The target was the rubrerythrin diiron-binding domain-containing protein from a Chloroflexota bacterium.

Target sequence: MTVQTSHHYRSSGGIQSPIDDQLYDLLQALTSKCEAIEAYAKYEEDADGDAKQLFQELARDDTRHAERLLEQLRNRLNR

Starting antibody Fv, numbered sequentially along each chain: VH: QVQLVQSGAEVKKPGASVKVSCKAFGYGFTTYSIHWVRQAPGQGLEWVGWIAPLTGYTNYAQKFQGRVTMTRDTSISTAYMELSRLRSDDTAVYYCAREQSPQEYFDIWGQGTMVTVSS VL: DIQMTQSPSSVSASVGDRVTIACRASESIDDKLNWYQQRPGKAPQLLIYAASNLASGVPSRFSGSGSGTDFTLTINSLQPEDFATYYCQQNDGPPDTFGGGTKLEIK

Predicted complex (target, then binder):
Amino acid sequence: MTVQTSHHYRSSGGIQSPIDDQLYDLLQALTSKCEAIEAYAKYEEDADGDAKQLFQELARDDTRHAERLLEQLRNRLNR
Amino acid sequence: QVQLVQSGAEVKKPGASVKVSCKAFGYGFTTYSIHWVRQAPGQGLEWVGWIAPLTGYTNYAQKFQGRVTMTRDTSISTAYMELSRLRSDDTAVYYCAREQSPQEYFDIWGQGTMVTVSS
Amino acid sequence: DIQMTQSPSSVSASVGDRVTIACRASESIDDKLNWYQQRPGKAPQLLIYAASNLASGVPSRFSGSGSGTDFTLTINSLQPEDFATYYCQQNDGPPDTFGGGTKLEIK
């Protein structure tokens, strides 16, 4: 019989994560994408020329990823 | 039924502003980006910009930078496009369209909003 | 910005004809090209995505081909309801750009 344990960043100090690994991973990935989009919006304001265009492209790509991650979360939450 | 329903026709004078609304029905508003595309009478389609309802991130065509503002209100599933300092060559039908991911095509279009700028 | 050149600007054809419309990108866009149909007084509707994939509900007489810079839309056995203007659109990078359109008139 194999005992499996879940390793979450937040399972420390005797506190267990309230969500399974897959749900945690989706939440973390979505949060990372949203934070990146906000950062790129700021970087665009600092940039010009080709760099500005690159940050706009990165923000668009991460927006698509965030939208897909959110849909996966909704499906998993039975909504 | 999945659809986008836009506000009614507007007649404006040069120098004024117009704000067009686009209300989404039948889908999760924050899971799809909204694009705005315009078409002057007898002319082709022109991309104006887009907004991500999830985050509020926007990006505008250079031609409109500084004159257009795209916003949304997620509580009523509605996107907005405001165009300021109107000129006669802003006379057009303005469409909102939903972007399908990951293929990035506009699968649902609003019915269009005619904006007439009379000089 | 990626420029899209569409030709011809208009074409007249008879019911039953085969019609081909061309779209050229100013730089490679791989297969990131969509085709839309716009009937008079209506919003555009998707026909083809990713150069060659038929959208749901689109009749099989429509087909798309091409990659890189040169793309075509073909209508086999033209029907009266195909009287419309057709637009290509690239989605490889912002800003999204459209071709100038091709008006299809039925003789």
């Amino acid at each position: 019989m194999t005992v499996q344990t879940s390793h979450h960043y937040r399972s420390s100090g005797g506190i267990q994560s309230p969500i399974d690994d897959q749900l945690y991973d989706l939440l973390q990935a979505l949060t990372s994408k949203c934070e990146a989009i906000e950062a790129y919006a700021k970087y665009e304001e600092d940039a010009d020329g080709d760099a500005k265009q690159l940050f706009q492209e990165l923000a668009r790509d991460d927006t698509r990823h965030a939208e897909r991650l959110l849909e996966q979360l909704r499906n998993r939450l039975n909504r | 039924q999945v659809q986008l329903v836009q506000s009614g026709a507007e007649v404006k004078k040069p120098g004024a502003s117009v704000k067009v609304s686009c209300k989404a029905f039948g889908y999760g508003f924050t899971t799809y980006s909204i694009h705005w595309v315009r078409q002057a009478p007898g002319q082709g389609l022109e991309w104006v910009g887009w907004i991500a309802p999830l985050t509020g991130y926007t990006n505008y065509a250079q031609k409109f930078q500084g004159r257009v503002t795209m916003t949304r209100d997620t509580s009523i599933s509605t996107a907005y496009m405001e165009l300021s300092r109107l000129r006669s060559d802003d006379t057009a039908v303005y469409y909102c369209a939903r972007e399908q991911s990951p293929q990035e095509y506009f699968d649902i279009w609003g019915q269009g909003t005619m904006v007439t700028v009379s000089s | 910005d990626i420029q899209m050149t569409q030709s011809p600007s208009s074409v007249s054809a008879s019911v039953g004809d085969r019609v081909t419309i061309a779209c050229r990108a100013s730089e490679s866009i791989d297969d990131k090209l969509n085709w839309y149909q716009q009937r008079p007084g209506k919003a555009p509707q998707l026909l083809i995505y990713a150069a060659s994939n038929l959208a749901s509900g689109v009749p099989s007489r429509f087909s798309g081909s091409g990659s890189g810079t040169d793309f075509t839309l073909t209508i086999n056995s033209l029907q009266p309801e195909d009287f419309a203007t057709y637009y290509c659109q690239q989605n490889d990078g912002p800003p999204d750009t459209f071709g100038g359109g091709t008006k299809l008139e039925i003789k």

All structures and binding effects described here were computed, and none was measured in an experiment.

## Heavy-chain Y57->H

Introducing heavy-chain Y57->H was predicted to lower binding to the target. In CDR-H2, the tyrosine had rested against target I37, A41, E44 and A59 and hydrogen-bonded to E44. The mutant could not be placed reliably on the target. A smaller, more polar ring probably covered this largely nonpolar patch less well. The starting design remained the incumbent, the best design so far.

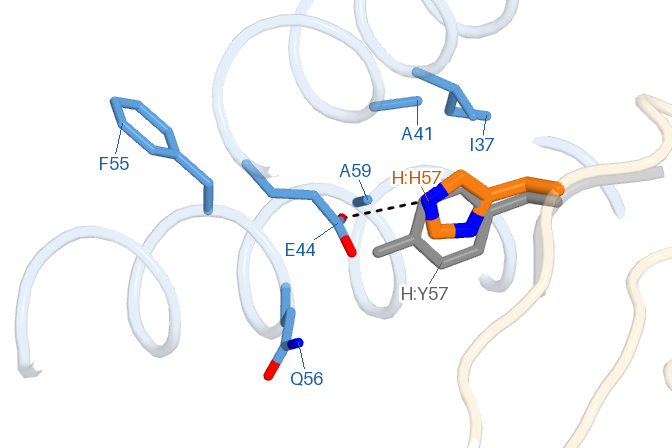
Heavy-chain Y57->H beside target I37, A41, E44 and A59, with the old side chain gray, the new one orange and target residues blue. Only one of the repeated predictions is pictured each time, with dashes for its possible hydrogen bonds; the text goes by what most predictions agree on, which may be fewer bonds.

## Heavy-chain S101->P

Heavy-chain S101->P rendered the antibody a weaker binder in the model. This CDR-H3 serine had only grazed target R64 and R68, and the mutant gave no dependable binding geometry, so the contacts offered little explanation. Proline restricts the backbone, which may have suited the loop poorly in this sequence context.

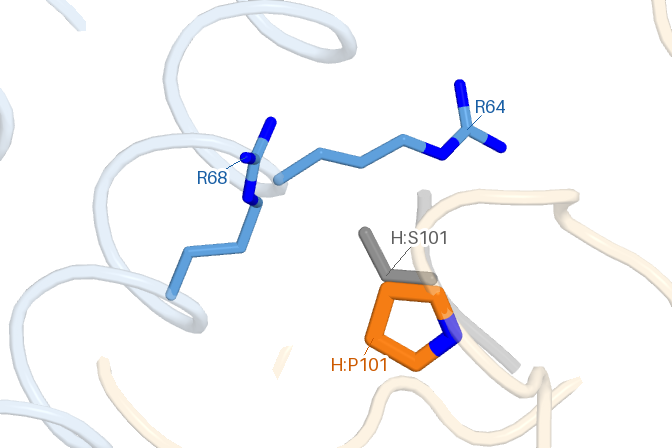
Heavy-chain S101->P near target R64 and R68.

## Heavy-chain S33->D

When heavy-chain S33->D was introduced into the incumbent, predicted binding weakened. The CDR-H1 serine had formed hydrogen bonds with target E67, including one involving the backbone. The mutant's placement was uncertain, but aspartate would have put a negative charge beside that glutamate, plausibly turning attraction into repulsion.

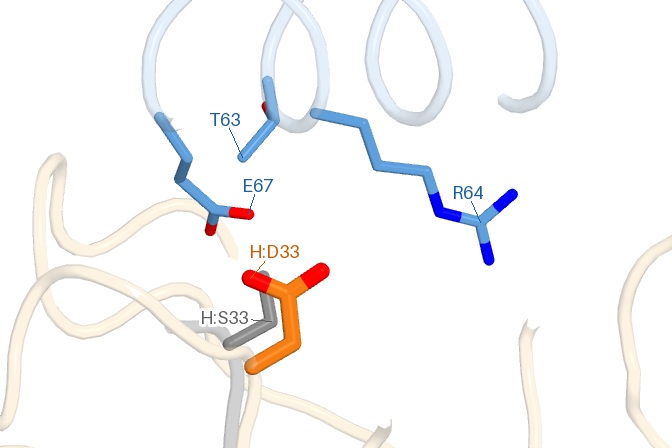
Heavy-chain S33->D with target T63, R64 and E67.

## Heavy-chain T55->I

Heavy-chain T55->I seemed to leave computed affinity intact. Threonine in CDR-H2 had brushed target C34 and I37, whereas isoleucine settled against I37. The hydrophobic pairing was chemically reasonable, but closer contact brought no clear benefit, and the incumbent kept its threonine.

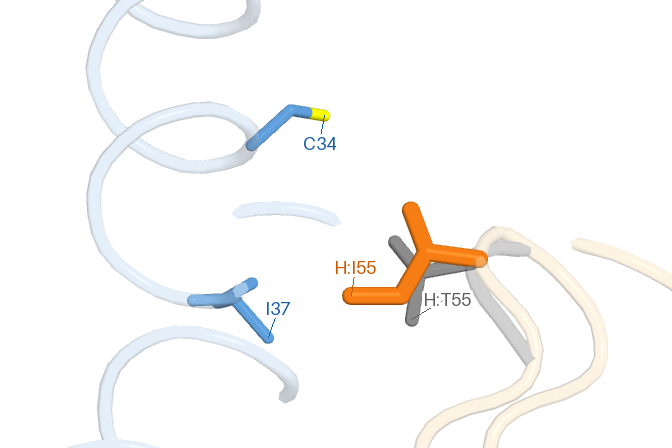
Heavy-chain T55->I next to target C34 and I37.

## Heavy-chain H35->D

It appeared that heavy-chain H35->D left predicted affinity lower. The CDR-H1 histidine had made only marginal contact with target R60, and no trustworthy complex emerged for the mutant. An acid near arginine can be attractive, but R60 already had salt bridges to heavy-chain E99 and light-chain D96. Another carboxylate may have crowded their negative charges.

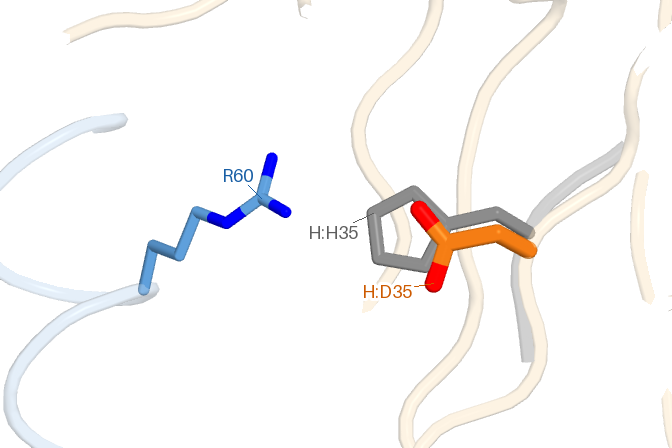
Heavy-chain H35->D alongside target R60.

## Heavy-chain S101->E

The heavy-chain S101->E substitution reduced modeled affinity. Serine had sat at the fringe of target R64 and R68, yet offering these arginines a glutamate yielded no convincing bound arrangement. The cause remained unclear, although nearby opposite charges were evidently not enough to make a substitution favorable.

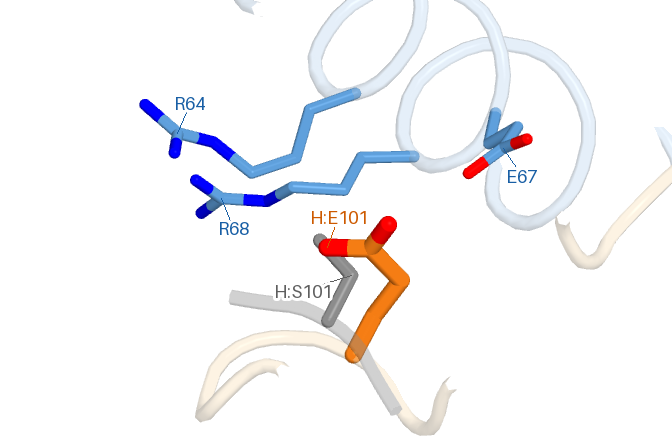
Heavy-chain S101->E near target R64, E67 and R68.

## Heavy-chain T30->L

Introducing heavy-chain T30->L was predicted to raise binding greatly. The CDR-H1 threonine had skimmed target E67, L70 and R74, while leucine packed directly against L70. The longer, nonpolar side chain probably shielded that hydrophobic spot on the helix from water. This mutant became the incumbent.

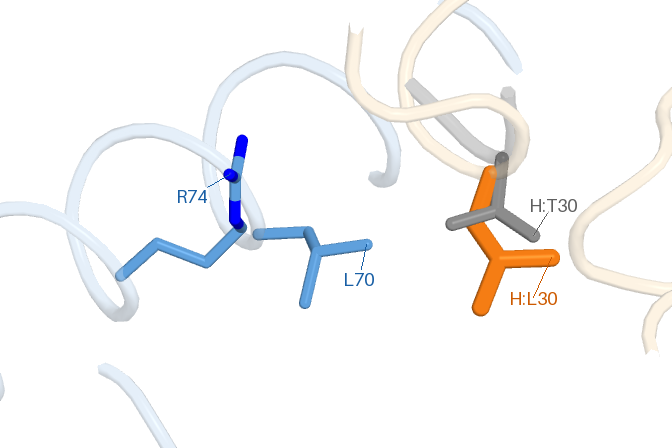
Heavy-chain T30->L with target L70 and R74.

## Heavy-chain L54->N

Heavy-chain L54->N rendered the antibody far less potent at binding in the prediction. Leucine in CDR-H2 had nestled against target C34 and A66, and the mutant lacked a reliable docking position. Those small, nonpolar residues offer an amide little to replace its hydrogen bonds to water, which likely made asparagine costly to bury.

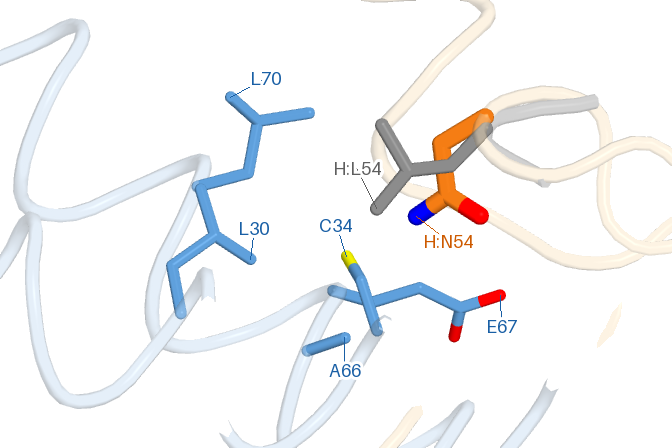
Heavy-chain L54->N among target L30, C34, A66 and L70.

## Heavy-chain E104->K

When heavy-chain E104->K was introduced into the incumbent, computed binding fell sharply. The CDR-H3 glutamate had lain along target R64 and formed a salt bridge with it. Lysine kept the packing and bridged to target D61 instead, while heavy-chain S101 gained contact with R64. These additions apparently could not offset replacing the arginine's acidic partner with another positive charge.

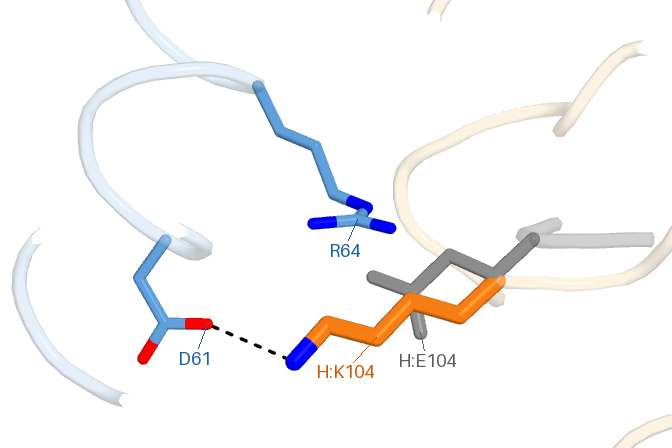
Heavy-chain E104->K beside target D61 and R64.

## Heavy-chain P102->E

Heavy-chain P102->E seemed to enhance predicted affinity. Proline in CDR-H3 had scarcely reached target R68, whereas glutamate packed against it. Neighboring heavy-chain S101 also gained packing with target R64 and R68 and a hydrogen bond to target E67. A longer side chain and a freer backbone may have let the loop fit the helix more closely. The substitution was carried forward.

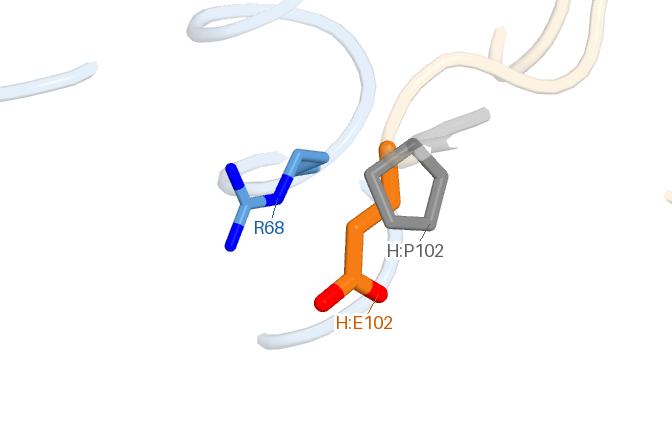
Heavy-chain P102->E next to target R68.

## Heavy-chain Y32->A/S101->P

It appeared that heavy-chain Y32->A/S101->P left modeled affinity higher. Position 32 in CDR-H1 only grazed target E67, both before and after. Proline at 101 gave up serine's hydrogen bond to E67 but lay against target R64, E67 and R68 together.

The same proline had been unfavorable in the starting design, where position 102 was also proline, so the altered loop may have accommodated it better. Its contribution could not be separated from the alanine's, and both entered the incumbent.

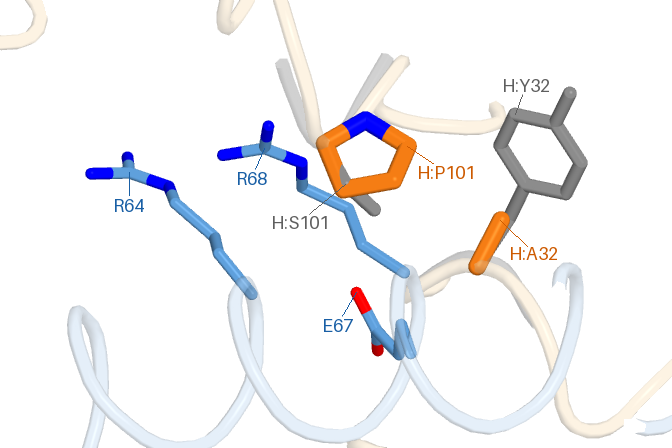
Heavy-chain Y32->A/S101->P with target R64, E67 and R68.

## Heavy-chain A52->S

The heavy-chain A52->S substitution was essentially neutral for predicted affinity. Alanine in CDR-H2 had lightly touched target T63 and E67, and serine retained only the faint contact with T63. Its hydroxyl found no hydrogen-bonding partner on the target, and the incumbent stood.

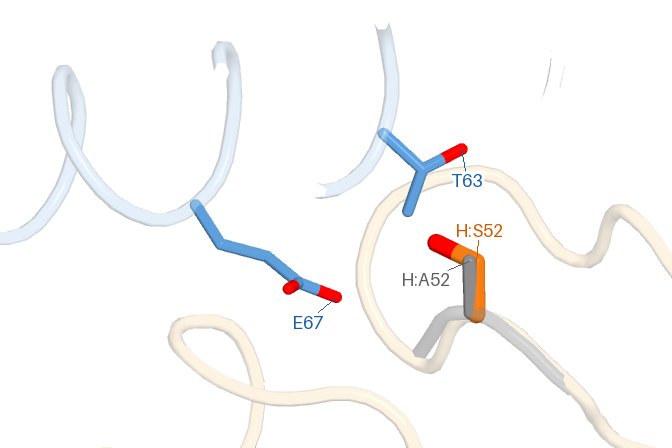
Heavy-chain A52->S near target T63 and E67.

## Heavy-chain E102->Q

Introducing heavy-chain E102->Q was predicted to leave binding about the same. Glutamine rested against target R68 just as glutamate had. Because the two are similar in shape but differ in charge, the earlier gain at this position probably owed more to reach, or to removing proline, than to charge. Glutamate was retained.

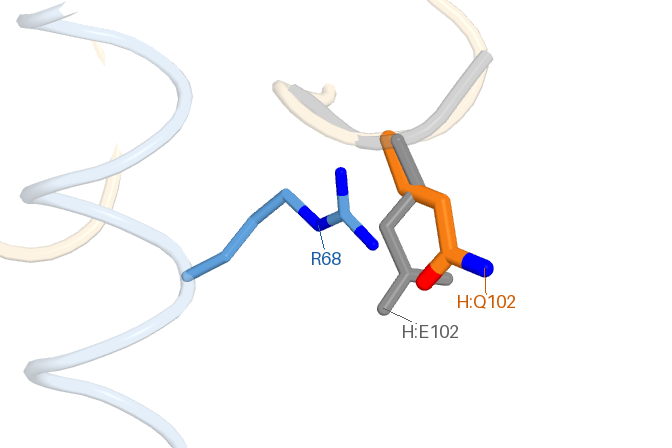
Heavy-chain E102->Q alongside target R68.

## Heavy-chain G28->Y

Heavy-chain G28->Y rendered the antibody neither clearly stronger nor weaker in computed binding. Glycine in CDR-H1 had hardly met target R74. Tyrosine reached both target L70 and R74, but heavy-chain L30 lost its own packing against L70. One contact seemed to have been traded for another, and the substitution was not kept.

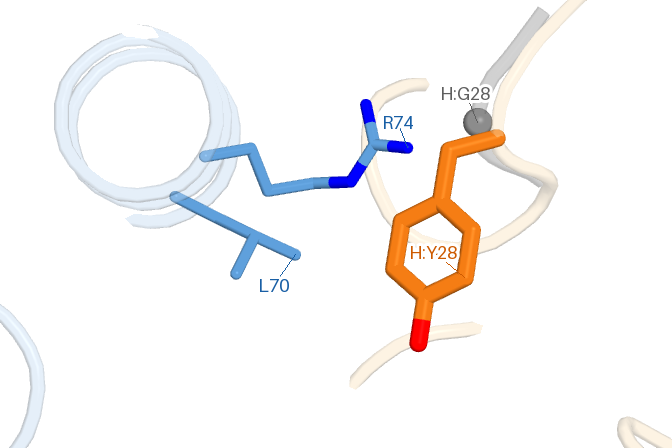
Heavy-chain G28->Y beside target L70 and R74.

## Heavy-chain A32->R/Q100->D with light-chain P95->T

When heavy-chain A32->R/Q100->D and light-chain P95->T were introduced into the incumbent, predicted binding improved. Heavy-chain R32 brushed target E67 and E71, where alanine had brushed only E67, and heavy-chain position 100 made no persistent target contact in either form. In CDR-L3, threonine came just within reach of target R60, whereas proline had lacked any stable contact.

Nearby, light-chain G93 gained a backbone hydrogen bond to target R60. A subtle loop adjustment or better charge complementarity could have helped, but no substitution was tested alone. All three were carried forward.

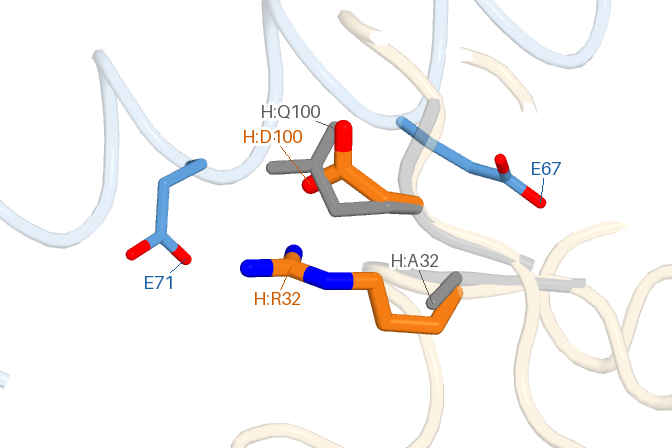
Heavy-chain A32->R/Q100->D with target E67 and E71.

## Heavy-chain Y57->H/E99->D

Heavy-chain Y57->H/E99->D seemed to diminish modeled affinity. Histidine preserved the contacts with target I37, A41 and A59 and the hydrogen bond to target E44, but no longer packed against E44. In CDR-H3, E99 had bridged to both target R60 and R64, while the shorter aspartate held only R64 and sat near the like charge of target E67. Either substitution could have contributed to the loss, and neither was kept.

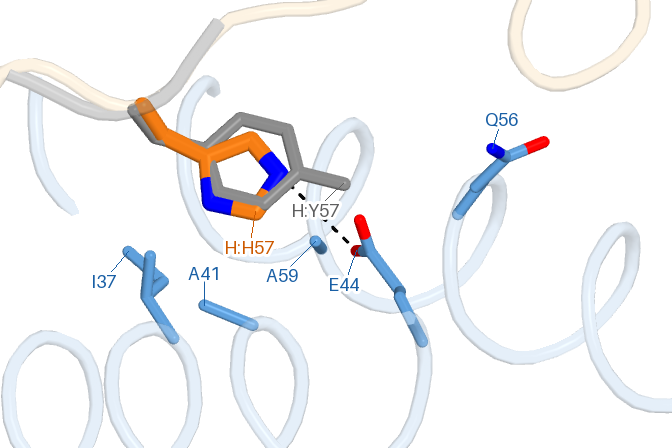
Heavy-chain Y57->H among target I37, A41, E44 and A59.

## Heavy-chain L54->F/E104->W

It appeared that heavy-chain L54->F/E104->W left predicted affinity lower. Phenylalanine kept contact with target C34 but exchanged target A66 for target L30 and L70. Tryptophan still lay against target R64 but could not form the salt bridge, and heavy-chain E99 came close to the negative charge of target E67. Losing the bridge was a plausible cause, consistent with the lysine mutant at 104, although the phenylalanine's share was unknown. The incumbent was unchanged.

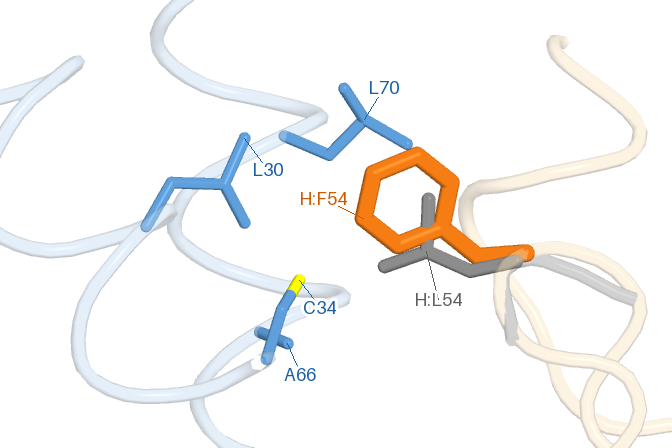
Heavy-chain L54->F near target L30, C34, A66 and L70.

## The final design and the target's preferences

The best design overall carried heavy-chain T30->L/Y32->R/Q100->D/S101->P/P102->E and light-chain P95->T. Its interface was modeled with confidence, and it was predicted to bind far better than the start.

Final sequence: VH: QVQLVQSGAEVKKPGASVKVSCKAFGYGFLTRSIHWVRQAPGQGLEWVGWIAPLTGYTNYAQKFQGRVTMTRDTSISTAYMELSRLRSDDTAVYYCAREDPEQEYFDIWGQGTMVTVSS VL: DIQMTQSPSSVSASVGDRVTIACRASESIDDKLNWYQQRPGKAPQLLIYAASNLASGVPSRFSGSGSGTDFTLTINSLQPEDFATYYCQQNDGPTDTFGGGTKLEIK

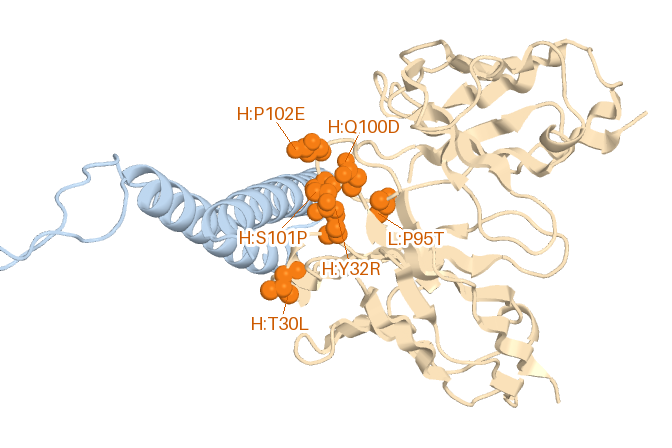
The whole final complex, with the target pale blue, the antibody pale orange and side chains that differ from the start as orange spheres.

The predictions favored acidic side chains placed to reach the target's arginines. Heavy-chain E99 paired with target R60 and R64, heavy-chain E104 with R64, and light-chain D96 with R60, supported by the backbone of light-chain G93. Heavy-chain E102 bridged to target R68 in the final model, although neutral glutamine had served about as well. Heavy-chain S33 supplied a small, uncharged hydrogen-bonding partner for target E67.

The predictions also favored hydrophobic or aromatic cover along the helices. Heavy-chain Y57 spanned target I37, A41 and A59 while bonding to E44, heavy-chain L54 covered target C34 and A66, and heavy-chain W50 lay against target R60 and T63. Leucine at heavy-chain position 30, near target L70, gave the largest predicted gain, though heavy-chain T31 made that contact in the final model.

The models disfavored asparagine at heavy-chain position 54, histidine at 57, acids at 33, 35 or 101, and mutants that gave up the salt bridges at 99 or 104. Extra packing at heavy-chain 28 or 55 brought no clear benefit, and proline at heavy-chain 101 appeared in a favored design only once other positions, including its neighbor at 102, had changed.